# Shaping a minibinder against ThiS

The starting design was a 92-residue helical minibinder, modelled against the strands and neighbouring loops of the thiamine biosynthesis protein ThiS from Chryseobacterium.

Here is the target: MELIINHTRKTFDVLPENLEALLAIELPGKRKGIAVALNNRIIPLSAWAETILSNNDSILIITATQGG

And here is the starting design: SPNEPVDLSEIENAAKRLVALKGDPKAAERLIKKIIKKYKYHPNPFIFVEHFLRKRAKKSDKKTRRKILRVIRIFKRNLKKKGFGYLFNPNQ

Predicted starting complex, target first:
Amino acid sequence: MELIINHTRKTFDVLPENLEALLAIELPGKRKGIAVALNNRIIPLSAWAETILSNNDSILIITATQGG
Amino acid sequence: SPNEPVDLSEIENAAKRLVALKGDPKAAERLIKKIIKKYKYHPNPFIFVEHFLRKRAKKSDKKTRRKILRVIRIFKRNLKKKGFGYLFNPNQ
């Protein structure tokens, strides 16, 4: 099964349970300054745990910049 | 509505409108205040606004890039003033 994350295809034996689980894998330990879009729709933090992933979903994960 | 998902293309278009102002600080601040008012109840779009501005700046010549960086500075200043500074602080 596959997801498109930041324009790169990534293969999973089993998709993460939800968007929150995906973010824990992709950005371990990071809790703030994250914005996520699923299939061109911005998903607020309050909805991450309730957002189920499907094969070939397109996910854009952006972290706020501090400079640098 | 505040509970509807925000389409990413809407945010990209807002960033394009900011770039089209050619660094005019009064016009940029007016549009920025409208953007902040529109999304203040679910502020994740603000991170995407900066993202698209920086993406556009990276593809631009030095003169245009300088104008876009000025817009980003005005945008973040207005966000901080409205209580959204926490979006850009890594230790918050």

Near the binder's N-terminus, P5 rested on target R41, while V6 and L8 made backbone hydrogen bonds with target I42 and N40. The binder's third helix laid P45, I47, F48 and H51 across a hydrophobic face that included target A35, I42, L60 and I62. Toward the C-terminus, binder F88 met target A64, and binder Q92 reached target K32.

Every structure and outcome I describe came from computed predictions, not from measurements. Each step mutated the running best, which at first was the starting design.

## The two ends of the binder

The first step was P90→S, at a loop proline with no lasting hold on the target. The variant, set against the running best, was predicted to be an equivalent binder. The serine grazed target K30 and K32, and binder K76 gained a hydrogen bond to the backbone of target T65. These peripheral contacts apparently added little, and the proline stayed.

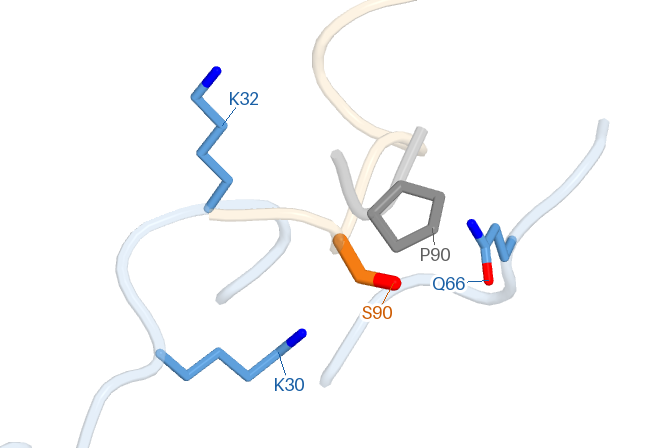
P90→S near target K30, K32 and Q66, with the old side chain in gray, the new one in orange and target residues in blue. Each close-up shows one of several predicted models, with close polar atoms joined by dashes; the text follows the consensus of the predictions, so the two can differ.

Next came H51→I/Q92→E. The histidine had leaned on target I62, and the glutamine's backbone had hydrogen-bonded to target K32. If I had to sum up the prediction, it'd be much worse. The binder could no longer be placed reliably, so I had no contacts to interpret and no way to divide the blame. The pair was dropped.

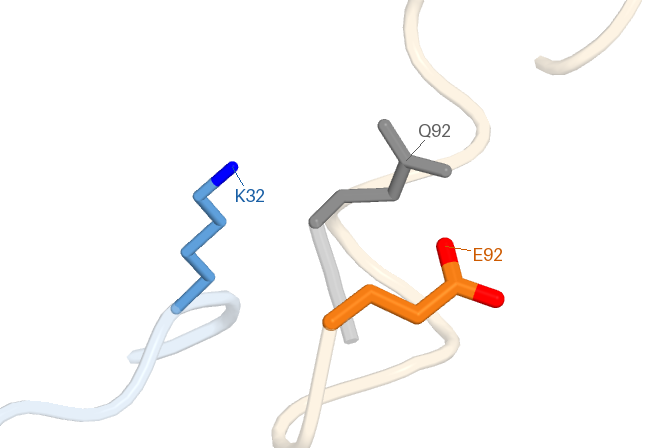
Q92→E beside target K32.

V6→I enlarged a residue that lay against target I42 and paired with its backbone. Under this mutation, predicted affinity hardly moved. Isoleucine preserved both interactions, suggesting that valine already supplied what this spot could use, and the running best was unchanged.

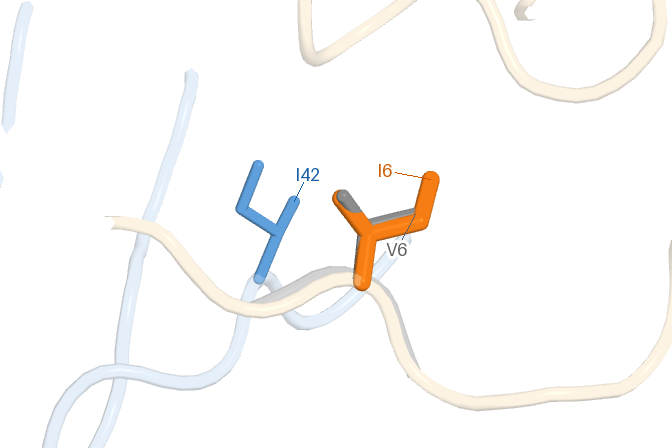
V6→I beside target I42.

Q92→G removed the side chain of the terminal residue, whose backbone had bonded to target K32. For this variant, computed affinity stayed level with the running best. Glycine only brushed K32, so that hydrogen bond was probably worth little, as is common at a mobile chain end. The mutation was not kept.

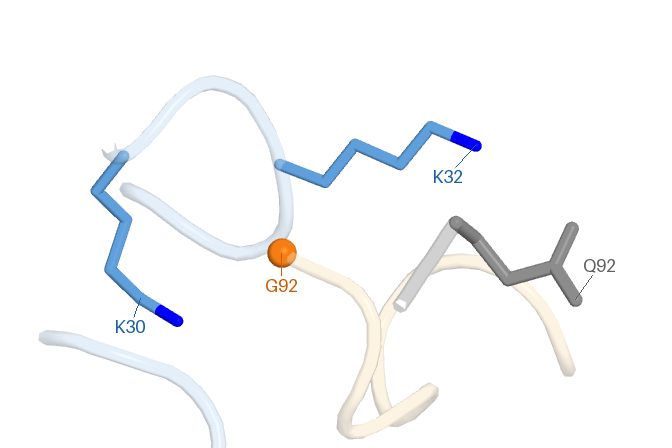
Q92→G near target K30 and K32, with the old binder superimposed on the new pose.

## The hydrophobic face and its edge

F48→M/R54→L changed two residues of the third helix. The phenylalanine had covered target A35, V36, A37, I42, L60 and I62, whereas the arginine had no regular partner. The variant was modelled as about as good a binder as the running best, which stood.

Methionine lost target A37 and I42 but held the rest, and leucine skimmed target T65. Elsewhere, binder N44 hydrogen-bonded to the backbone of target I34, and binder E50 and K76 engaged target T65. Those gains may have offset the methionine's smaller footprint.

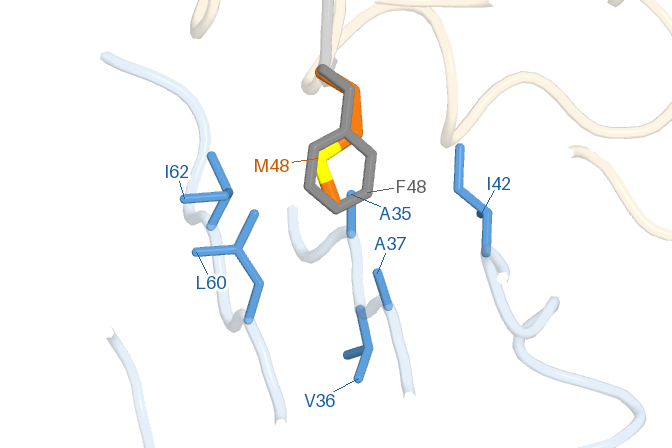
F48→M among target A35, V36, A37, I42, L60 and I62.

V6→L/L8→F altered both residues that paired with the target's backbone. The valine had sat on target I42, and the leucine against target A37, N40 and I42. My word for the predicted result would be worse, and by a wide margin. No dependable pose emerged, and the pair was discarded. An aromatic ring at position 8 might have crowded the backbone pairing, but neither mutation was tried alone.

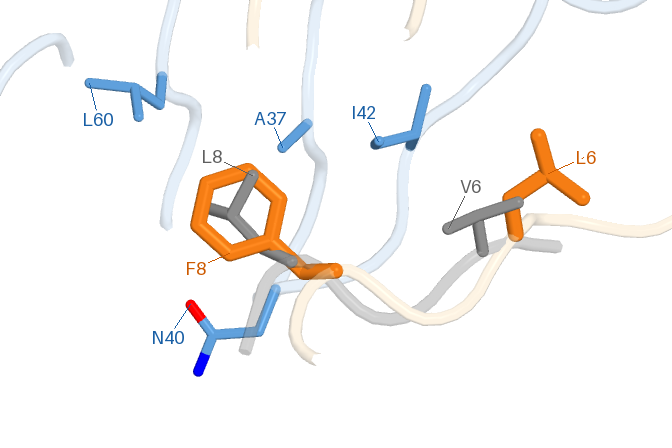
V6→L/L8→F with target A37, N40, I42 and L60.

I47→L reshaped a side chain lying over target G33, A35, I62 and A64. Under this mutation, modelled affinity held steady. Leucine traded target I62 for I34, which suggested that this patch could accommodate either branching pattern. Isoleucine remained.

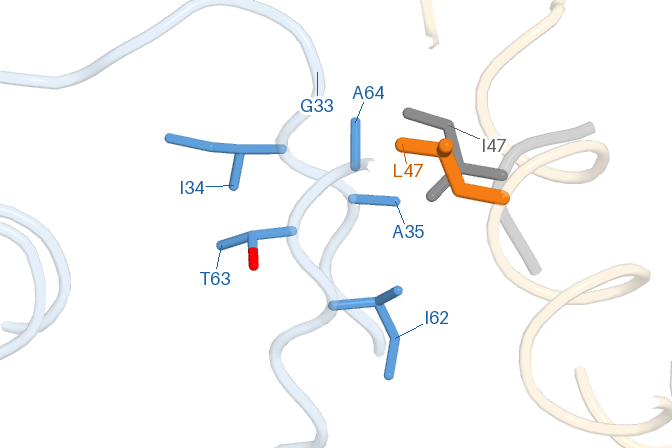
I47→L over target G33, I34, A35, I62, T63 and A64.

S9→K/I47→L repeated that swap over the same patch and also replaced a serine with no consistent target contact. Predicted affinity relative to the running best again stayed level. Lysine found no stable partner, and leucine touched target G33, A35 and A64. The contact between binder position 47 and target I62 therefore looked dispensable, and neither mutation went forward.

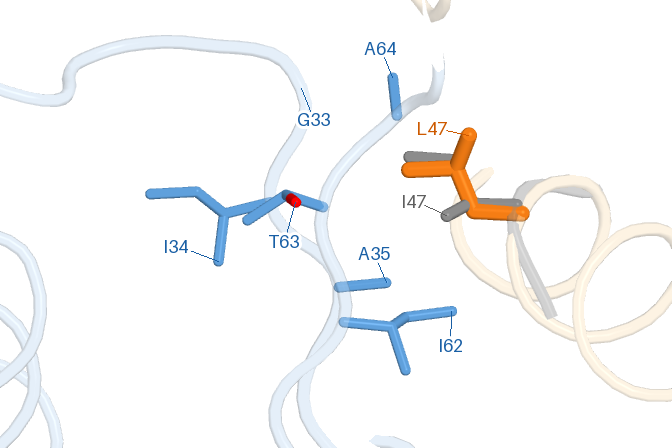
The I47→L part of the pair, with target G33, A35, I62 and A64 among the residues drawn.

## Around the target's loops

D7→L replaced an aspartate that had only glanced against target N40. This variant, set against the running best, was predicted to be a stronger binder, and it became the new running best.

The leucine itself made only light contact with target N40, R41 and I42, but its neighbours changed. The backbones of binder L8 and S9 gained hydrogen bonds to target N40, and binder L8 exchanged contact with target I42 for L60. My inference is that replacing the charged side chain let this stretch settle more favorably against the target's loop.

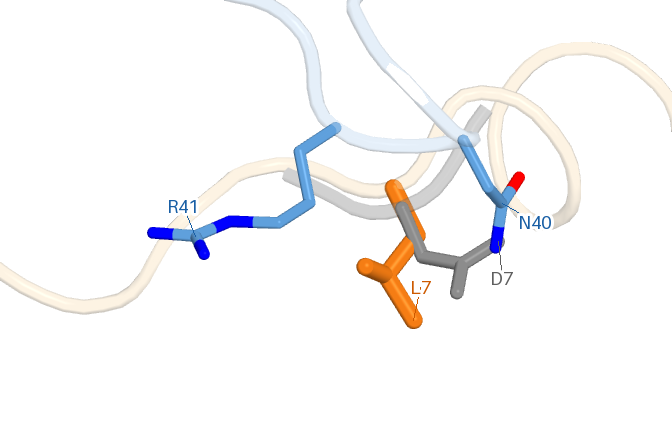
D7→L beside target N40 and R41.

With L7 carried forward, P90→G removed a proline that now rested against target K32 and Q66. In a word, the prediction was neutral. Glycine made no lasting contact, so the proline's packing seemed to contribute little. The running best stayed as it was.

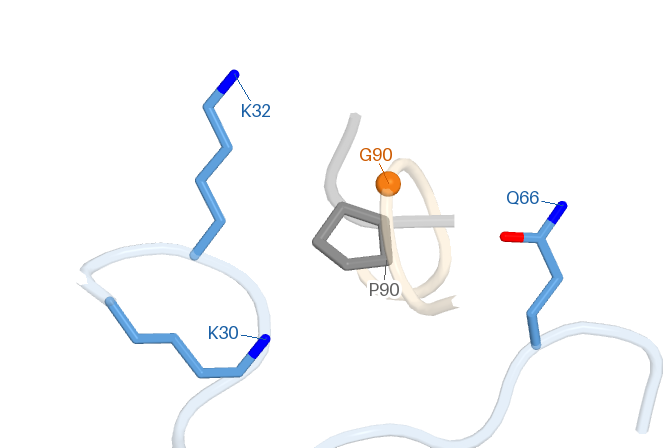
P90→G near target K30, K32 and Q66.

K22→A/H51→S changed a loop lysine with no steady partner and the histidine lying on target I62. Under this pair, expected affinity moved downward, and it was set aside. Alanine remained out of contact, while serine scarcely reached I62. Lost coverage of that hydrophobic residue was the likelier cause, although I could not exclude an effect of K22→A.

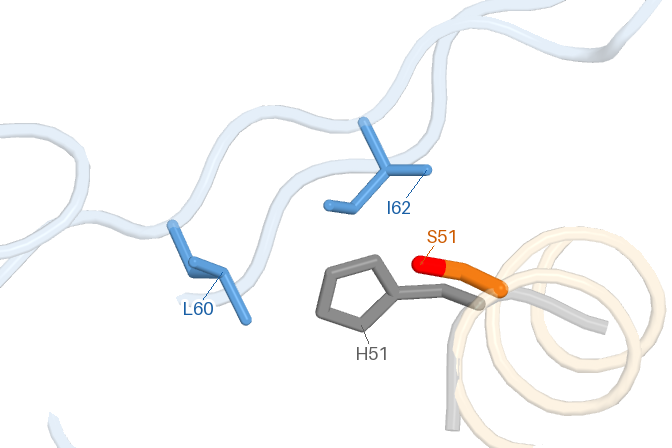
H51→S beside target L60 and I62.

E50→R reversed the charge of a glutamate that, in the running best, hydrogen-bonded to target T65. Computed affinity for this variant stayed about level. Arginine brushed target T63 and A64, and binder I47 lost its contact with target A64. The bond to T65 did not appear essential, but nothing favored keeping the arginine.

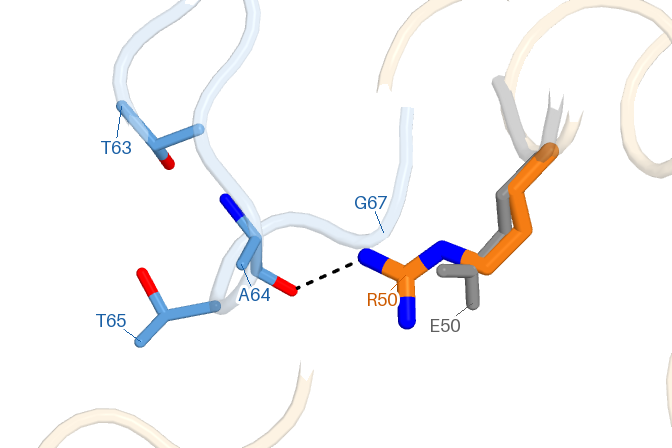
E50→R near target T63, A64, T65 and G67.

## The third helix and the strands beneath it

L8→H/F48→L changed two well-connected residues. The leucine had touched target A37, N40 and L60 and bonded to N40 through its backbone, while the phenylalanine had spanned the hydrophobic face. Set against the running best, the variant was predicted to be a far weaker binder, and it was dropped.

There was no trustworthy pose to inspect. Making one side chain more polar while shrinking the other could have undermined their shared cover of target A37 and L60, though their separate effects remained unknown.

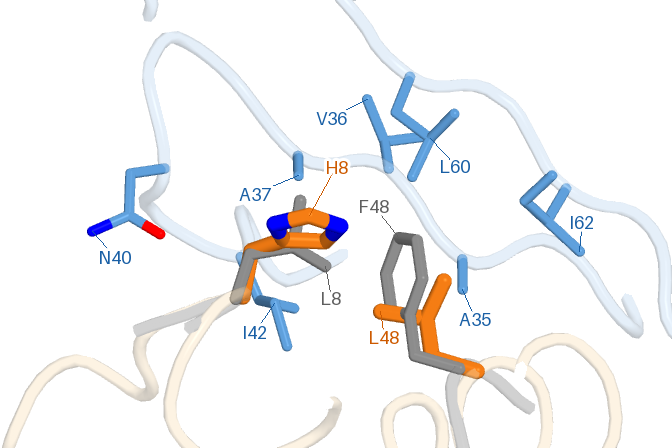
L8→H/F48→L with target A35, V36, A37, N40, I42, L60 and I62.

P45→S replaced a proline near the start of the third helix, where it had pressed on target I42. If I had to sum up this prediction, it'd be much better, and S45 joined L7 in the running best.

Serine hardly touched I42, and binder E50 lost its bond to target T65. However, binder N44 gained contact with target A35, and binder F88 with target A64. These modest shifts did not explain so large a gain. Removing the rigid ring may have let the helix seat itself better.

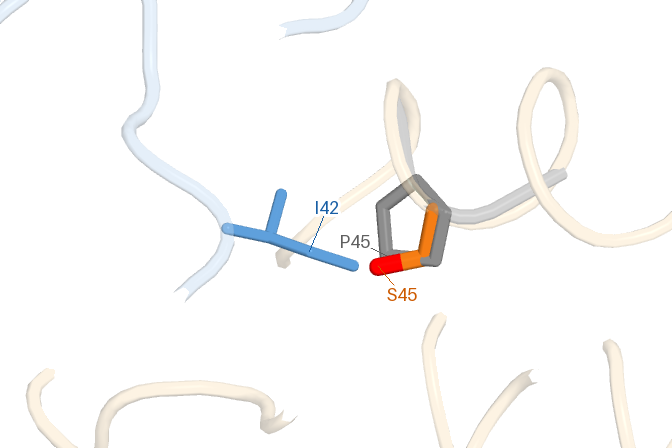
P45→S beside target I42.

A14→P/H51→Y combined a change in the first helix, at an alanine outside the interface, with a larger ring in place of the histidine on target I62. Under these mutations, predicted affinity went down, and the pair was not kept.

Tyrosine reached both target L60 and I62, and binder E50 regained its bond to target T65, so the contacts did not account for the loss. Proline within a helix removes a backbone hydrogen bond, and I suspect it disturbed the helix carrying binder L8.

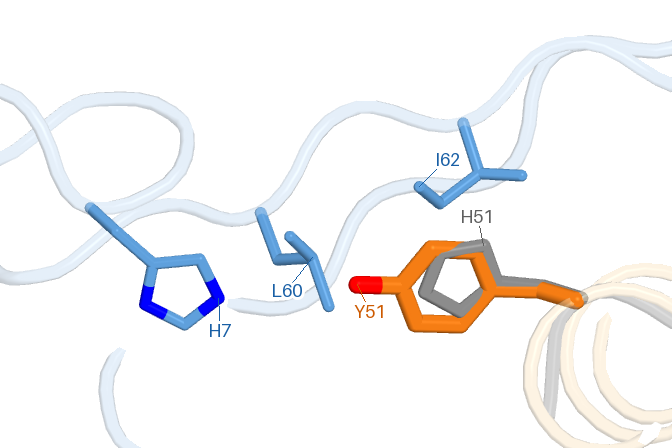
H51→Y with target H7, L60 and I62.

I47→Y/N89→Q replaced the isoleucine over target G33, A35, I62 and A64, along with a loop asparagine that grazed target K32. Modelled affinity relative to the running best stayed level, so neither was retained.

Tyrosine kept the isoleucine's partners except I62, and glutamine had none. Binder N44, K76 and F88 also lost contacts with target A35, T65 and A64, respectively. Position 47 seemed tolerant of size, provided its side chain still covered the small target residues beneath it.

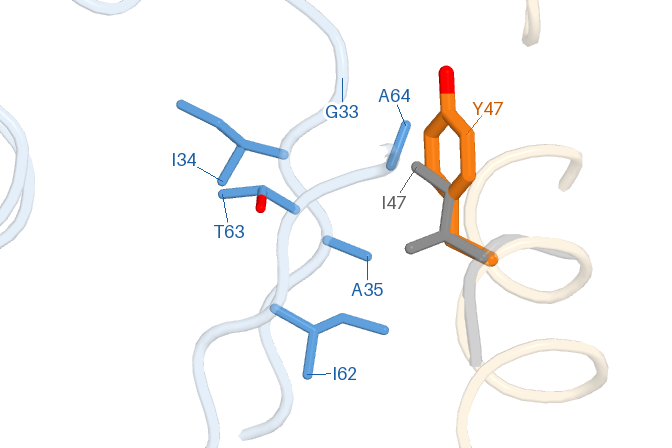
I47→Y over target G33, I34, A35, I62, T63 and A64.

Then came N44→E/H51→Y. The asparagine had hydrogen-bonded to the backbone of target I34 and touched target A35, while the histidine still lay on target I62. This variant was predicted to bind more strongly than the running best, and both mutations were carried forward.

Glutamate lay against target I42 and P44, presumably using the nonpolar stem of its side chain, and tyrosine again covered target L60 and I62. Broader packing at both places may have helped. Since the tyrosine had now appeared in a losing pair and a winning one, but never alone, I could not assign the credit.

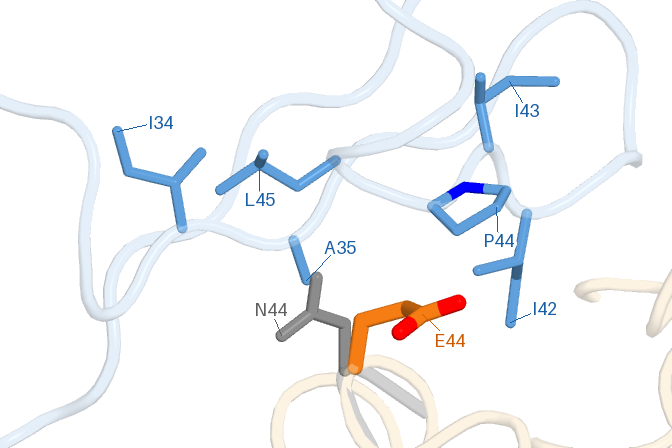
N44→E among target I34, A35, I42, I43, P44 and L45.

## The backbone pairing and the polar rim

V6→E/L7→K put charges into the N-terminal stretch. The valine had rested on target I42 and paired with its backbone, and the leucine had lightly touched target N40, R41 and I42. In a word, the computed outcome was worse, and the running best stood.

Glutamate preserved the valine's interactions, and lysine lost only a faint contact with target R41, so the contacts explained little. Charged groups may have been costly beside the hydrophobic I42, and R41 may have repelled the lysine.

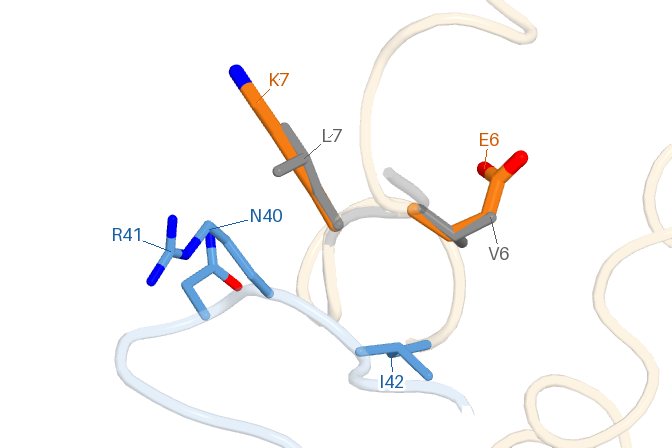
V6→E/L7→K beside target N40, R41 and I42.

S9→K/E50→D changed a serine that by now bonded to target N40 through both backbone and side chain, and a glutamate again bonded to target T65. Under this pair, predicted affinity did not appreciably move, and it was not adopted.

Lysine kept only the backbone bond, the shorter aspartate lost hold of the target, and binder Y51 slipped off target L60. The side-chain hydrogen bonds probably offered little net benefit, perhaps because water could satisfy the same groups.

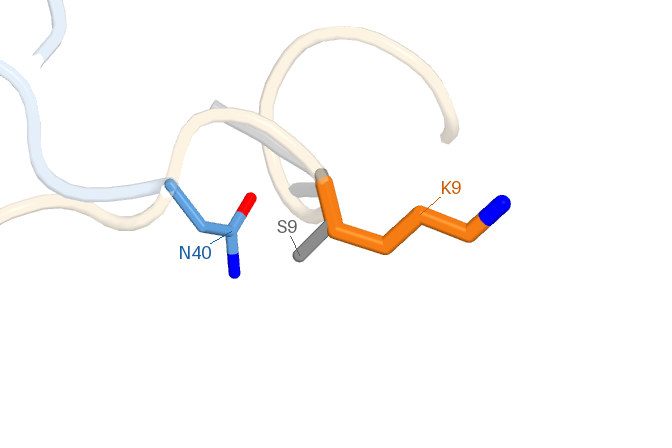
S9→K beside target N40.

## The whole interface

The best design overall carried D7→L/N44→E/P45→S/H51→Y. It was predicted to bind far better than the starting design, with a confidently modelled interface.

Here is its sequence: SPNEPVLLSEIENAAKRLVALKGDPKAAERLIKKIIKKYKYHPESFIFVEYFLRKRAKKSDKKTRRKILRVIRIFKRNLKKKGFGYLFNPNQ

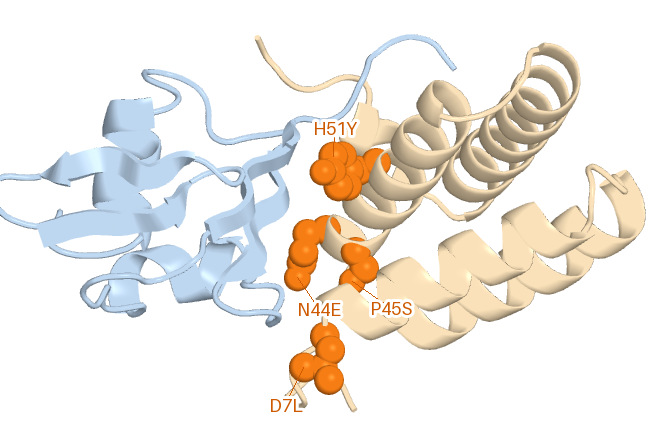
The final complex, with the target in pale blue, the binder in pale orange and side chains that differ from the start as orange spheres.

So what did this target want from a binder? The predictions favored hydrophobic cover of its strands, supplied by binder L8, I47, F48 and Y51. Position 47 accepted isoleucine, leucine or, in a paired change, tyrosine. Phenylalanine gave the broadest cover at 48, although methionine was tolerated in a pair. At 51, the favored designs kept a ring, either histidine or tyrosine.

The predictions also favored backbone hydrogen bonds from binder positions 6, 8 and 9 to target I42 and N40, with valine or isoleucine at 6 and leucine rather than aspartate at 7. At the start of the third helix they strongly preferred serine to proline at 45, and favored glutamate at 44 together with tyrosine at 51. Changes at binder positions 9, 50 and 90 made little difference.

The warnings all came from paired mutations, so they were less certain for any one residue. The predictions argued against charges at both 6 and 7, a proline inside the first helix, a small or branched replacement for the ring at 51, and a bulky or polar ring in place of the leucine at 8.